The starting design is a nanobody directed at an HTH arsR-type domain-containing protein from a Candidatus Lokiarchaeota archaeon, possibly just one domain of it. All structures and binding effects described here are computed, and none is measured.

Target sequence: MEESKKDKIRLIKKQFRKNTIYKFLQENMEIIANEDRFLILNLLNEKPCLLSDIEEALKKSQPSISHHLRILEKQNLIESNQKGKFKEYSISKQSFEKLLSIWNQWFHEIRLKDF

Starting nanobody: QVQLVESGGGLVQAGGSLRLSCAASGFTIDVSDSHWYRQAPGKEREWVAAIEFLEDSTHYADSVKGRFTISRDNAKNTVYLQMNSLKPEDTAVYYCNVEKHYFFKGVENYWGQGTQVTVSS

A model of the two together, with the target as the first chain:
Amino acid sequence: MEESKKDKIRLIKKQFRKNTIYKFLQENMEIIANEDRFLILNLLNEKPCLLSDIEEALKKSQPSISHHLRILEKQNLIESNQKGKFKEYSISKQSFEKLLSIWNQWFHEIRLKDF
Amino acid sequence: QVQLVESGGGLVQAGGSLRLSCAASGFTIDVSDSHWYRQAPGKEREWVAAIEFLEDSTHYADSVKGRFTISRDNAKNTVYLQMNSLKPEDTAVYYCNVEKHYFFKGVENYWGQGTQVTVSS
């Protein structure tokens, strides 16, 4: 085999630096792993919510919830739509489908067929 | 066996339309960037269109912009090129290229054998 284990490690490090599917997966996982953001995502998975619904459910301050919503929206994990005077937040199905595809690719590759 | 197979080429009158298909087997196209290239006799291969996975974006060469549309159907594992308002200058062999992204193998490029498109005056 022309490619050694050291060569594979070098390639993985190079891909991490070059904004590849590694960066996409790692960044999304880090954002999702935060306790408050994880709870927000699970709440929005059940139904779209207003900021006030999320505030009431999590019993956290409005600035704290707004901070997390901004992070989730910037990463495109959630969307917002104007509903009259209020914004309604919901899960981005397209973004989670993309994340699932990348996650499945990773798991297929680490299924250790070479062990 | 990894394979890309183009189809849908043929002879068509100027102003007509064709839809090319590029069916993949042995790998999935969902974590990939897909491209169409073409090569006319005596000319170098030129890029025509791209569809990018992470960006969800499409791009076109100036010579085909507004006339050609690239798309994909992940459920059918197939990339398409819709070609409208065809011109004699579009006569070429059309090649599908899929840049599949892997975590441990890096980026692998797969190529089809090509399909002939001939546009008559």
């Amino acid at each position: 085999m022309e490619e050694s284990k050291k060569d594979k490690i070098r390639l993985i490090k190079k891909q991490f630096r070059k904004n590849t599917i590694y960066k996409f997966l790692q960044e999304n996982m880090e954002i999702i792993a935060n306790e408050d953001r994880f709870l927000i995502l699970n709440l929005l998975n059940e139904k779209p919510c207003l900021l006030s619904d999320i505030e009431e459910a999590l019993k956290k301050s409005q600035p704290s919830i707004s901070h997390h919503l901004r992070i989730l929206e910037k990463q495109n994990l959630i969307e917002s739509n104007q509903k009259g005077k209020f914004k309604e937040y919901s899960i981005s199905k397209q973004s989670f489908e993309k994340l699932l595809s990348i996650w499945n690719q990773w798991f297929h590759e680490i299924r250790l067929k070479d062990f | 066996q990894v394979q890309l197979v183009e189809s849908g080429g043929g002879l068509v009158q100027a102003g007509g339309s064709l839809r090319l298909s590029c069916a993949a087997s042995g790998f999935t196209i969902d974590v990939s960037d897909s491209h169409w290239y073409r090569q006319a006799p005596g000319k170098e291969r030129e890029w025509v269109a791209a569809i990018e996975f992470l960006e969800d974006s499409t791009h076109y060469a100036d010579s085909v912009k507004g006339r050609f549309t690239i798309s994909r159907d992940n459920a059918k594992n197939t990339v398409y090129l819709q070609m409208n308002s065809l011109k004699p200058e579009d006569t070429a062999v059309y090649y599908c290229n899929v840049e599949k992204h892997y975590f441990f193998k890096g980026v692998e490029n797969y190529w089809g054998q090509g399909t002939q498109v001939t546009v008559s005056s």

Residues are numbered sequentially along each chain, not by an antibody scheme. All three binder loops meet a helical surface. In CDR1, Val31 rests on the target's Ile21, Ser101 and Ile102. In CDR2, Phe53, Leu54 and Asp56 gather around target Lys98. In CDR3, Phe103 lies among mostly hydrophobic target residues, and its neighbors reach the target's Gln105 and Glu109.

Each step edits the binder and is compared with the template, the best design so far.

## Step 1

What do Leu54→Gln and Phe104→Met do together? Leu54 lies against the target's Thr20, Ile21 and Phe24, with a backbone hydrogen bond to Lys98. Phe104 touches target Glu109 and Ile110.

Prediction: The variant is less likely to bind, by the model, and has no reliable placement. A polar glutamine may suit the greasy Ile21 and Phe24 poorly, though either edit could be responsible.

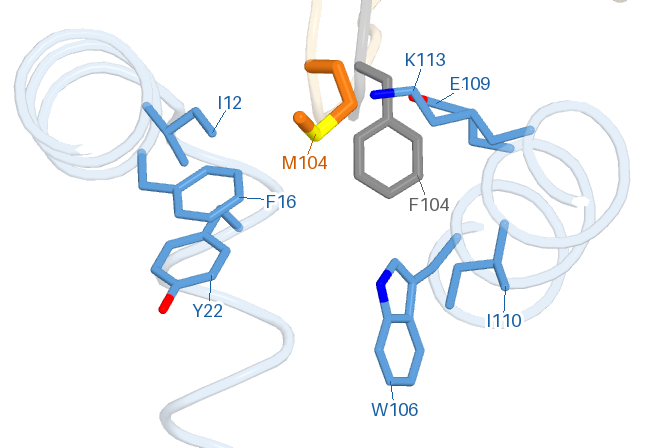
Phe104→Met near target Trp106, Glu109 and Ile110, with the old side chain gray, the new one orange and the target's residues blue. Throughout, dashed lines are the polar contacts of just the one model drawn; the discussion ignores those that don't recur across predictions.

## Step 2

How do Asp30→Phe and Val31→Leu fare in CDR1? Asp30 touches target Ser101, while Val31 sits against target Ile21, Ser101 and Ile102.

Prediction: The pair is predicted to be harmful, and the docking becomes uncertain. Both side chains grow, so crowding near target Ser101 is a plausible cause.

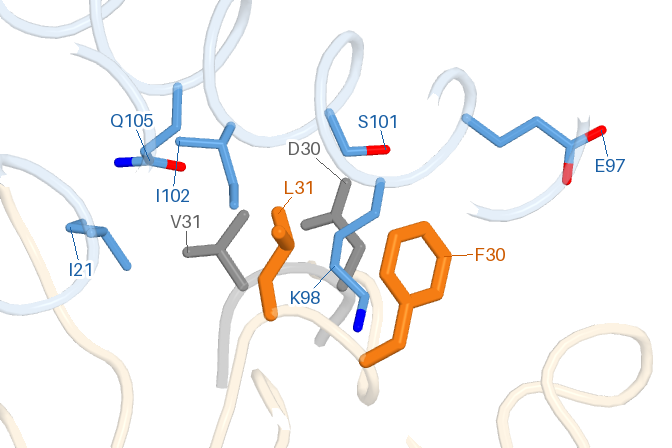
Asp30→Phe and Val31→Leu near target Ile21, Ser101 and Ile102.

## Step 3

What follows from His101→Tyr in CDR3, where the histidine only grazes the target's Ile21 and Gln105?

Prediction: The edit is predicted to be harmless but no real help, so it is not kept. Tyrosine hydrogen-bonds to target Arg17 and leans on Arg17 and Ile21. These added contacts do not explain the unchanged outlook.

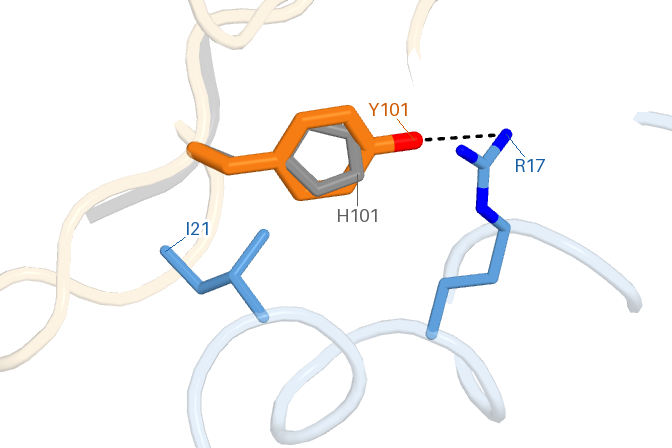
His101→Tyr beside target Arg17 and Ile21, with the old binder laid onto the new pose.

## Step 4

What about Lys100→Ala with Phe104→Tyr? Lys100 hydrogen-bonds to target Gln105. Phe104 rests on target Glu109 and Ile110, with a backbone hydrogen bond to Glu109.

Prediction: By the model, binding is about as likely as before, and the template stays. The binder shifts and Ala100 makes no lasting contact. Tyr104 holds target Glu109, trades Ile110 for Phe16 and adds a backbone hydrogen bond to Gln15. Losses and gains may cancel.

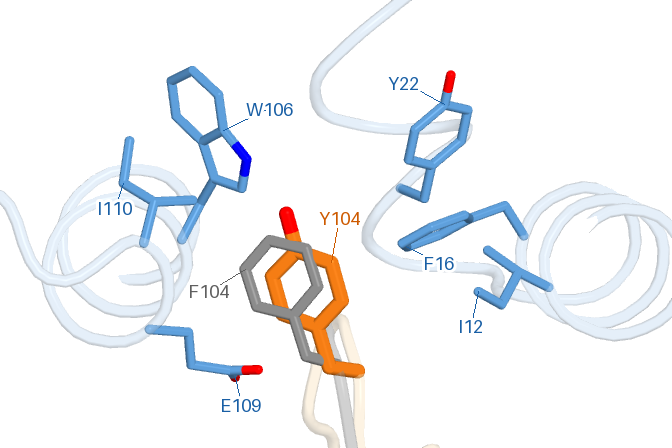
Phe104→Tyr among target Phe16, Glu109 and Ile110.

## Step 5

Where do Phe53→Trp and Phe103→Tyr lead? Phe53 lies on target Lys98 and Ile102. Phe103 touches the target's Ile21, Tyr22, Leu25, Ile102, Gln105, Trp106 and Glu109.

Prediction: This design is more likely to bind, by the model, and becomes the template. In a shifted pose, Trp53 adds target Ser101 and a backbone hydrogen bond to Lys98. Tyr103 packs against just Tyr22 and Trp106, with backbone hydrogen bonds to Lys18, Tyr22 and Glu109. Binder Asp33 now forms a salt bridge with target Arg17. Rings that can also hydrogen-bond may suit this partly polar surface, but the credit cannot be divided.

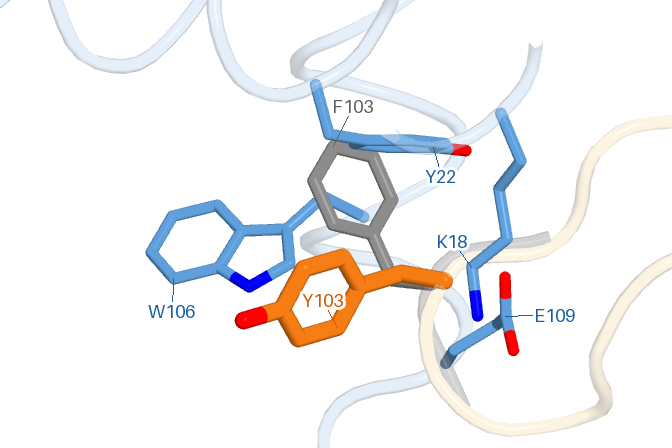
Phe103→Tyr among target Lys18, Tyr22, Trp106 and Glu109, with the old binder laid onto the new pose.

## Step 6

What happens with Asp33→Glu and Tyr102→Trp? Asp33, in CDR1, pairs with target Arg17, and Tyr102 rests on target Gln105 and Glu109.

Prediction: Together they are predicted to be harmful. Both new residues keep those partners, but binder Glu55 loses its salt bridge to target Arg17, and Tyr103 its backbone hydrogen bond to target Lys18. The larger side chains may nudge their neighbors out of place.

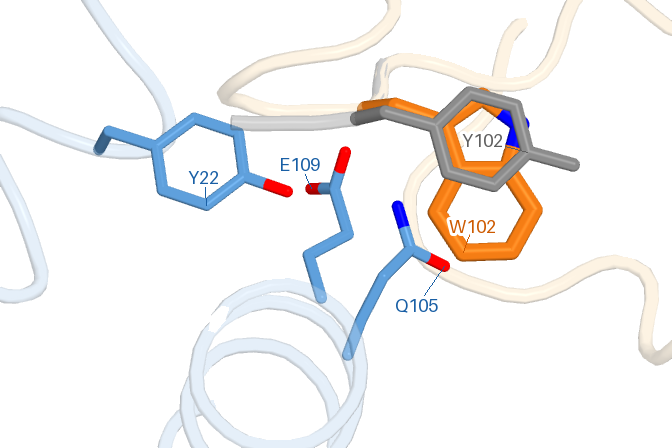
Tyr102→Trp beside target Tyr22, Gln105 and Glu109.

## Step 7

What does Phe104→Leu do alone? The ring touches target Glu109 and Ile110, and the residue has a backbone hydrogen bond to Glu109.

Prediction: The swap is predicted to be harmless, with no gain, and the template is unchanged. Leucine keeps both interactions with target Glu109 and lets go of Ile110, suggesting that a ring is dispensable here.

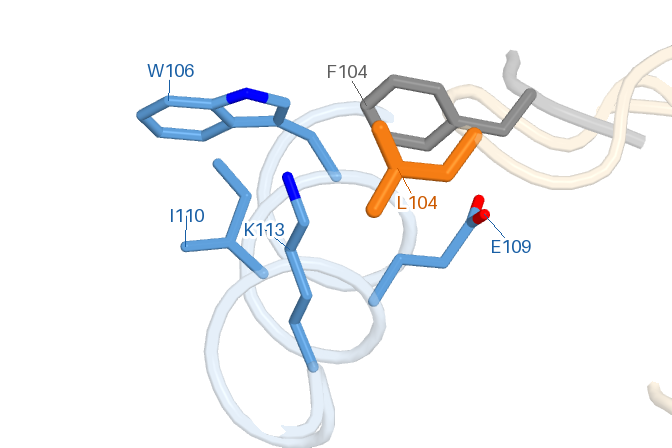
Phe104→Leu near target Trp106, Glu109 and Ile110.

## Step 8

And if Glu99→Ser accompanies Phe104→Leu? Glu99, in CDR3, forms a salt bridge with target Lys14, while Phe104 still meets target Glu109 and Ile110.

Prediction: The combination is predicted to be helpful, and both edits enter the template. Ser99 hydrogen-bonds to target Lys14, which also gains contacts with binder His35, Asn97 and His101. Since Leu104 alone was neutral, serine probably drives the gain, perhaps by letting the lysine settle closer.

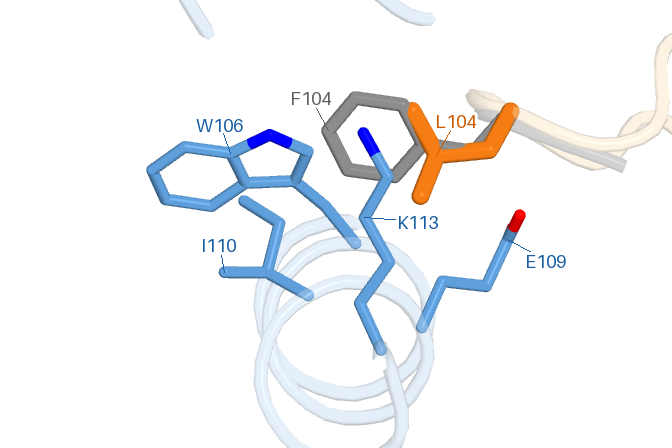
Phe104→Leu beside target Glu109, Ile110 and Lys113.

## Step 9

How does CDR3 take Lys100→Arg and Gly106→Asp? Lys100 hydrogen-bonds to target Gln105, and Gly106 brushes target Lys18.

Prediction: Binding is far less likely, by the model, and no dependable pose emerges. The loop may need glycine's flexibility, or arginine may fit badly.

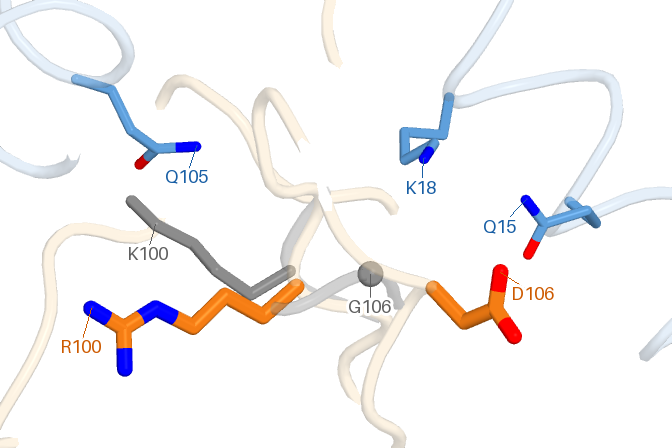
Lys100→Arg and Gly106→Asp near target Gln15, Lys18 and Gln105, with the variant laid onto the earlier design's pose.

## Step 10

What comes of Asn109→Asp, at a CDR3 position that hydrogen-bonds to target Lys14?

Prediction: The edit is predicted to be helpful and joins the template. Asp109 packs against target Lys14 and forms a salt bridge with it. Adding a complementary charge with almost no change in shape apparently outweighs the loss of the lysine's contacts with binder His35 and Asn97.

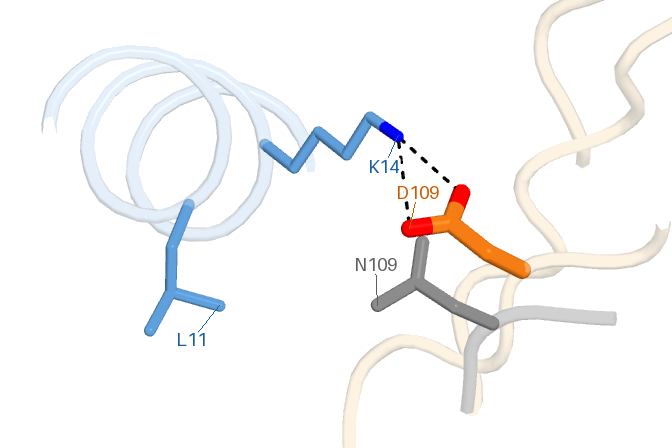
Asn109→Asp near target Leu11 and Lys14.

## Step 11

What is the effect of Tyr103→Val? The tyrosine lies against target Tyr22 and Trp106, with backbone hydrogen bonds to Lys18 and Glu109.

Prediction: This single edit is predicted to be very harmful. Valine still touches target Tyr22 and Trp106 and reaches Leu25, but the bond to Lys18 disappears. The pose moves, and binder Asp33 parts from target Arg17. A large ring here probably positions the rest of the interface.

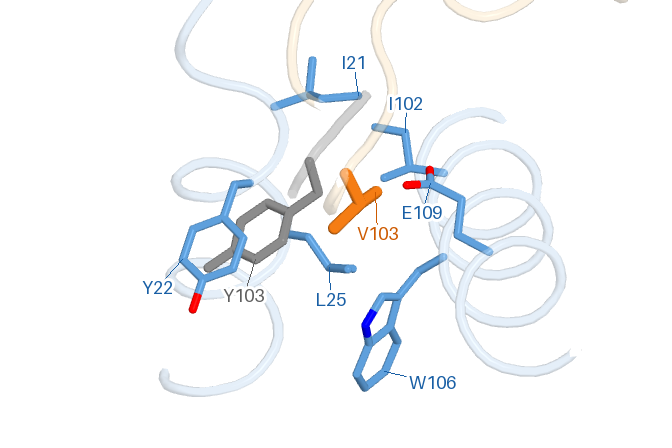
Tyr103→Val among target Tyr22, Leu25 and Trp106, with the old binder laid onto the new pose.

## Step 12

How do Glu55→Asp and Tyr102→Phe turn out? Glu55, in CDR2, has a salt bridge to target Arg17, and Tyr102 rests on target Gln105 and Glu109.

Prediction: The variant is much less likely to bind, by the model, which cannot place it with confidence. Aspartate may fall short of the arginine, or phenylalanine may be less at home among polar neighbors.

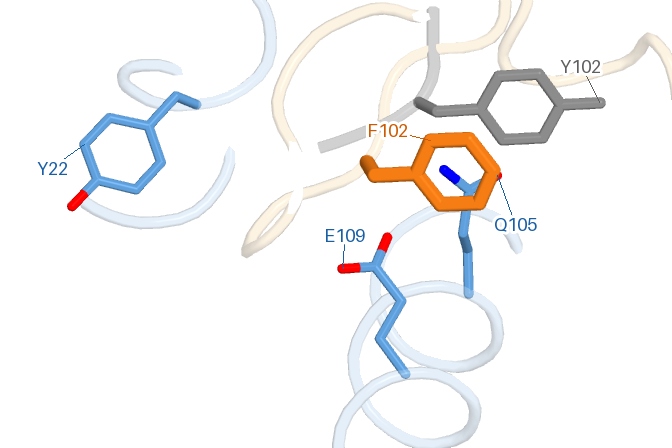
Tyr102→Phe near target Tyr22, Gln105 and Glu109.

## Step 13

What do Leu54→Pro and Ser99→Gln bring? Leu54 covers target Ile21 and Phe24, and Ser99 hydrogen-bonds to target Lys14.

Prediction: They are predicted to be strongly harmful. Pro54 leaves the hydrophobic pair for target Lys98, and Gln99 only skims Lys14. Binder Trp53, Glu55 and Asp56 lose bonds to target Lys98, Arg17 and Gln94, respectively. Proline may distort CDR2, and glutamine may be too long for its spot.

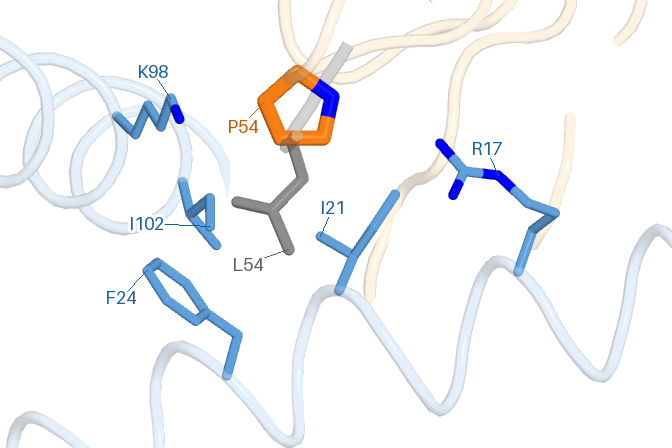
Leu54→Pro near target Ile21, Phe24 and Lys98.

## Step 14

What about Glu52→Ser with Tyr103→Phe? Glu52, in CDR2, leans on target Arg17. Tyr103 touches target Tyr22 and Trp106 and bonds to Lys18 and Glu109.

Prediction: By the model, binding becomes far less likely, with no trustworthy pose. An acid near the arginine and a hydroxyl on the ring are both removed, and either could matter. The starting design docked with Phe103, so that residue alone does not always prevent a pose.

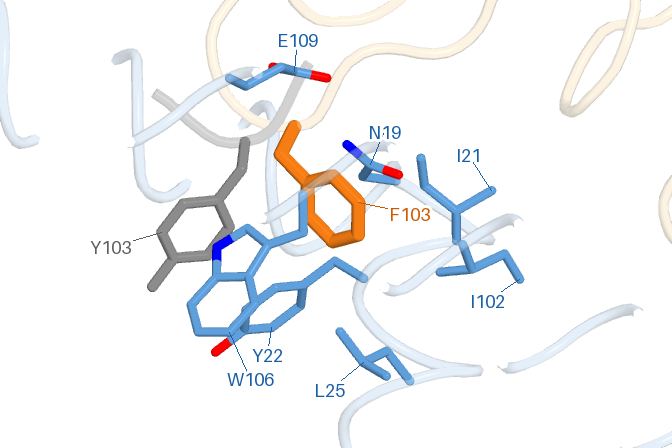
Tyr103→Phe among target Tyr22, Leu25 and Trp106.

## Step 15

Where do Asp30→Gly and Leu104→Gln leave the design? Asp30 touches target Ser101. In this template, Leu104 meets both target Glu109 and Ile110.

Prediction: The pair is predicted to be very harmful, leaving the binder's position unresolved. Glycine may loosen CDR1, while glutamine offers a poorer nonpolar partner for target Ile110. Their effects cannot be separated.

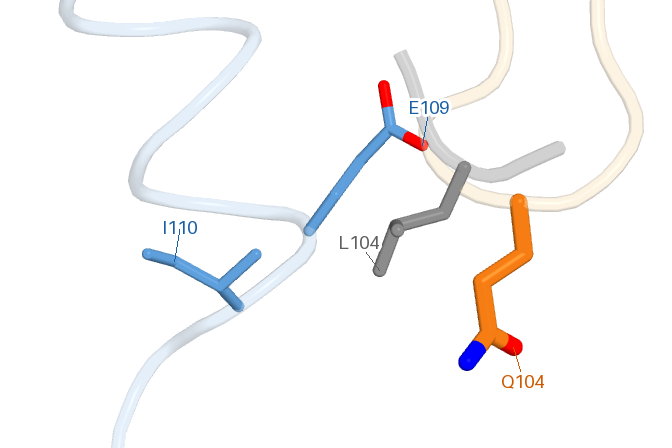
Leu104→Gln beside target Glu109 and Ile110, with the variant laid onto the earlier design's pose.

## Step 16

What results from Asp33→Gln and His101→Asp? Asp33 pairs with target Arg17. His101 now rests on target Arg17, Lys18 and Ile21, with a backbone hydrogen bond to Tyr22.

Prediction: The design is far less likely to bind, by the model. Asp101 forms its own salt bridge with target Arg17, but Gln33 hardly reaches the target. The pose shifts, and binder Glu52 and Glu55 lose the arginine. Where an acid sits seems to matter as well as its charge.

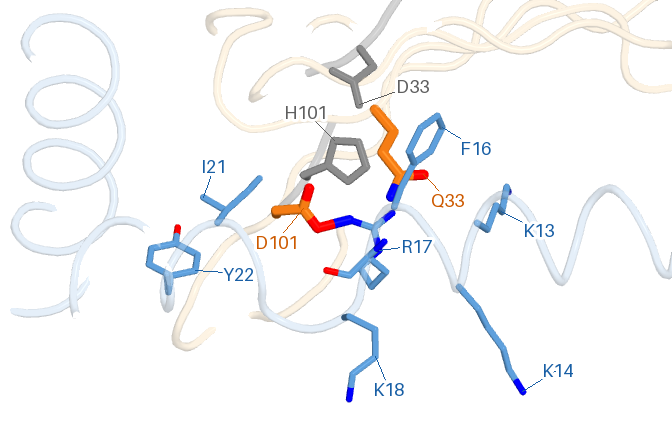
Asp33→Gln and His101→Asp around target Arg17, Lys18 and Ile21.

## Step 17

How do Val31→Pro and Leu54→Phe fare? Val31 fits against target Tyr22, Ser101 and Ile102, and Leu54 against target Ile21 and Phe24.

Prediction: These edits are predicted to be severely harmful, and no convincing complex forms. Proline may bend CDR1 out of shape, or phenylalanine may be too bulky for the leucine's place.

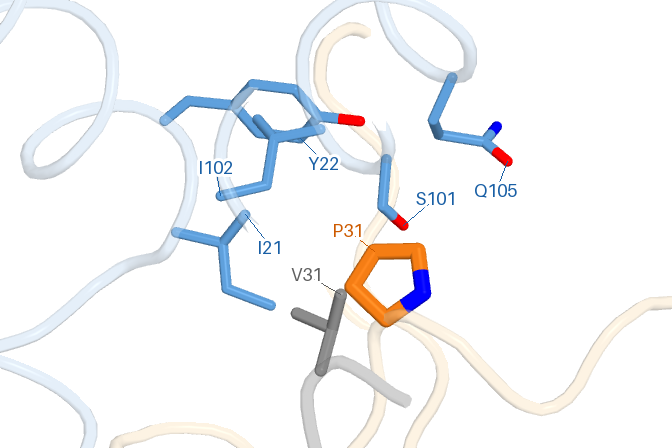
Val31→Pro near target Tyr22, Ser101 and Ile102.

## What the target wants

The best design is the template from step 10, carrying Phe53→Trp, Glu99→Ser, Phe103→Tyr, Phe104→Leu and Asn109→Asp. By the model, it is far more likely to bind than the start, and its interface is confidently predicted.

Final nanobody: QVQLVESGGGLVQAGGSLRLSCAASGFTIDVSDSHWYRQAPGKEREWVAAIEWLEDSTHYADSVKGRFTISRDNAKNTVYLQMNSLKPEDTAVYYCNVSKHYYLKGVEDYWGQGTQVTVSS

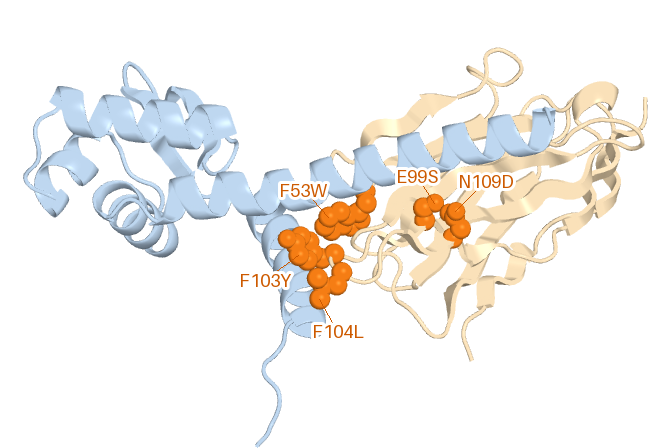
The whole final complex, with the target pale blue, the binder pale orange and side chains that differ from the start as orange spheres.

The predictions favor a large ring at binder position 103, here tyrosine, against target Tyr22 and Trp106, together with Trp53 over target Lys98 and Ile102. Modest hydrophobic side chains fill out the surface: binder Val31 near target Ile102, and Leu54 on target Ile21 and Phe24. At binder position 104, leucine serves as well as phenylalanine beside target Glu109.

They also favor well-placed acids facing the target's positive charges: binder Asp33 and Glu55 at Arg17, Asp56 at Lys98, and Asp109 at Lys14, with a small, polar Ser99 alongside.

The clearest thing to avoid is shrinking binder Tyr103 to valine. Evidence from paired edits is less certain, but it argues against prolines at binder positions 31 and 54, glutamine in place of the hydrophobic residues at 54 and 104, replacing Gly106, and disturbing the acids around target Arg17.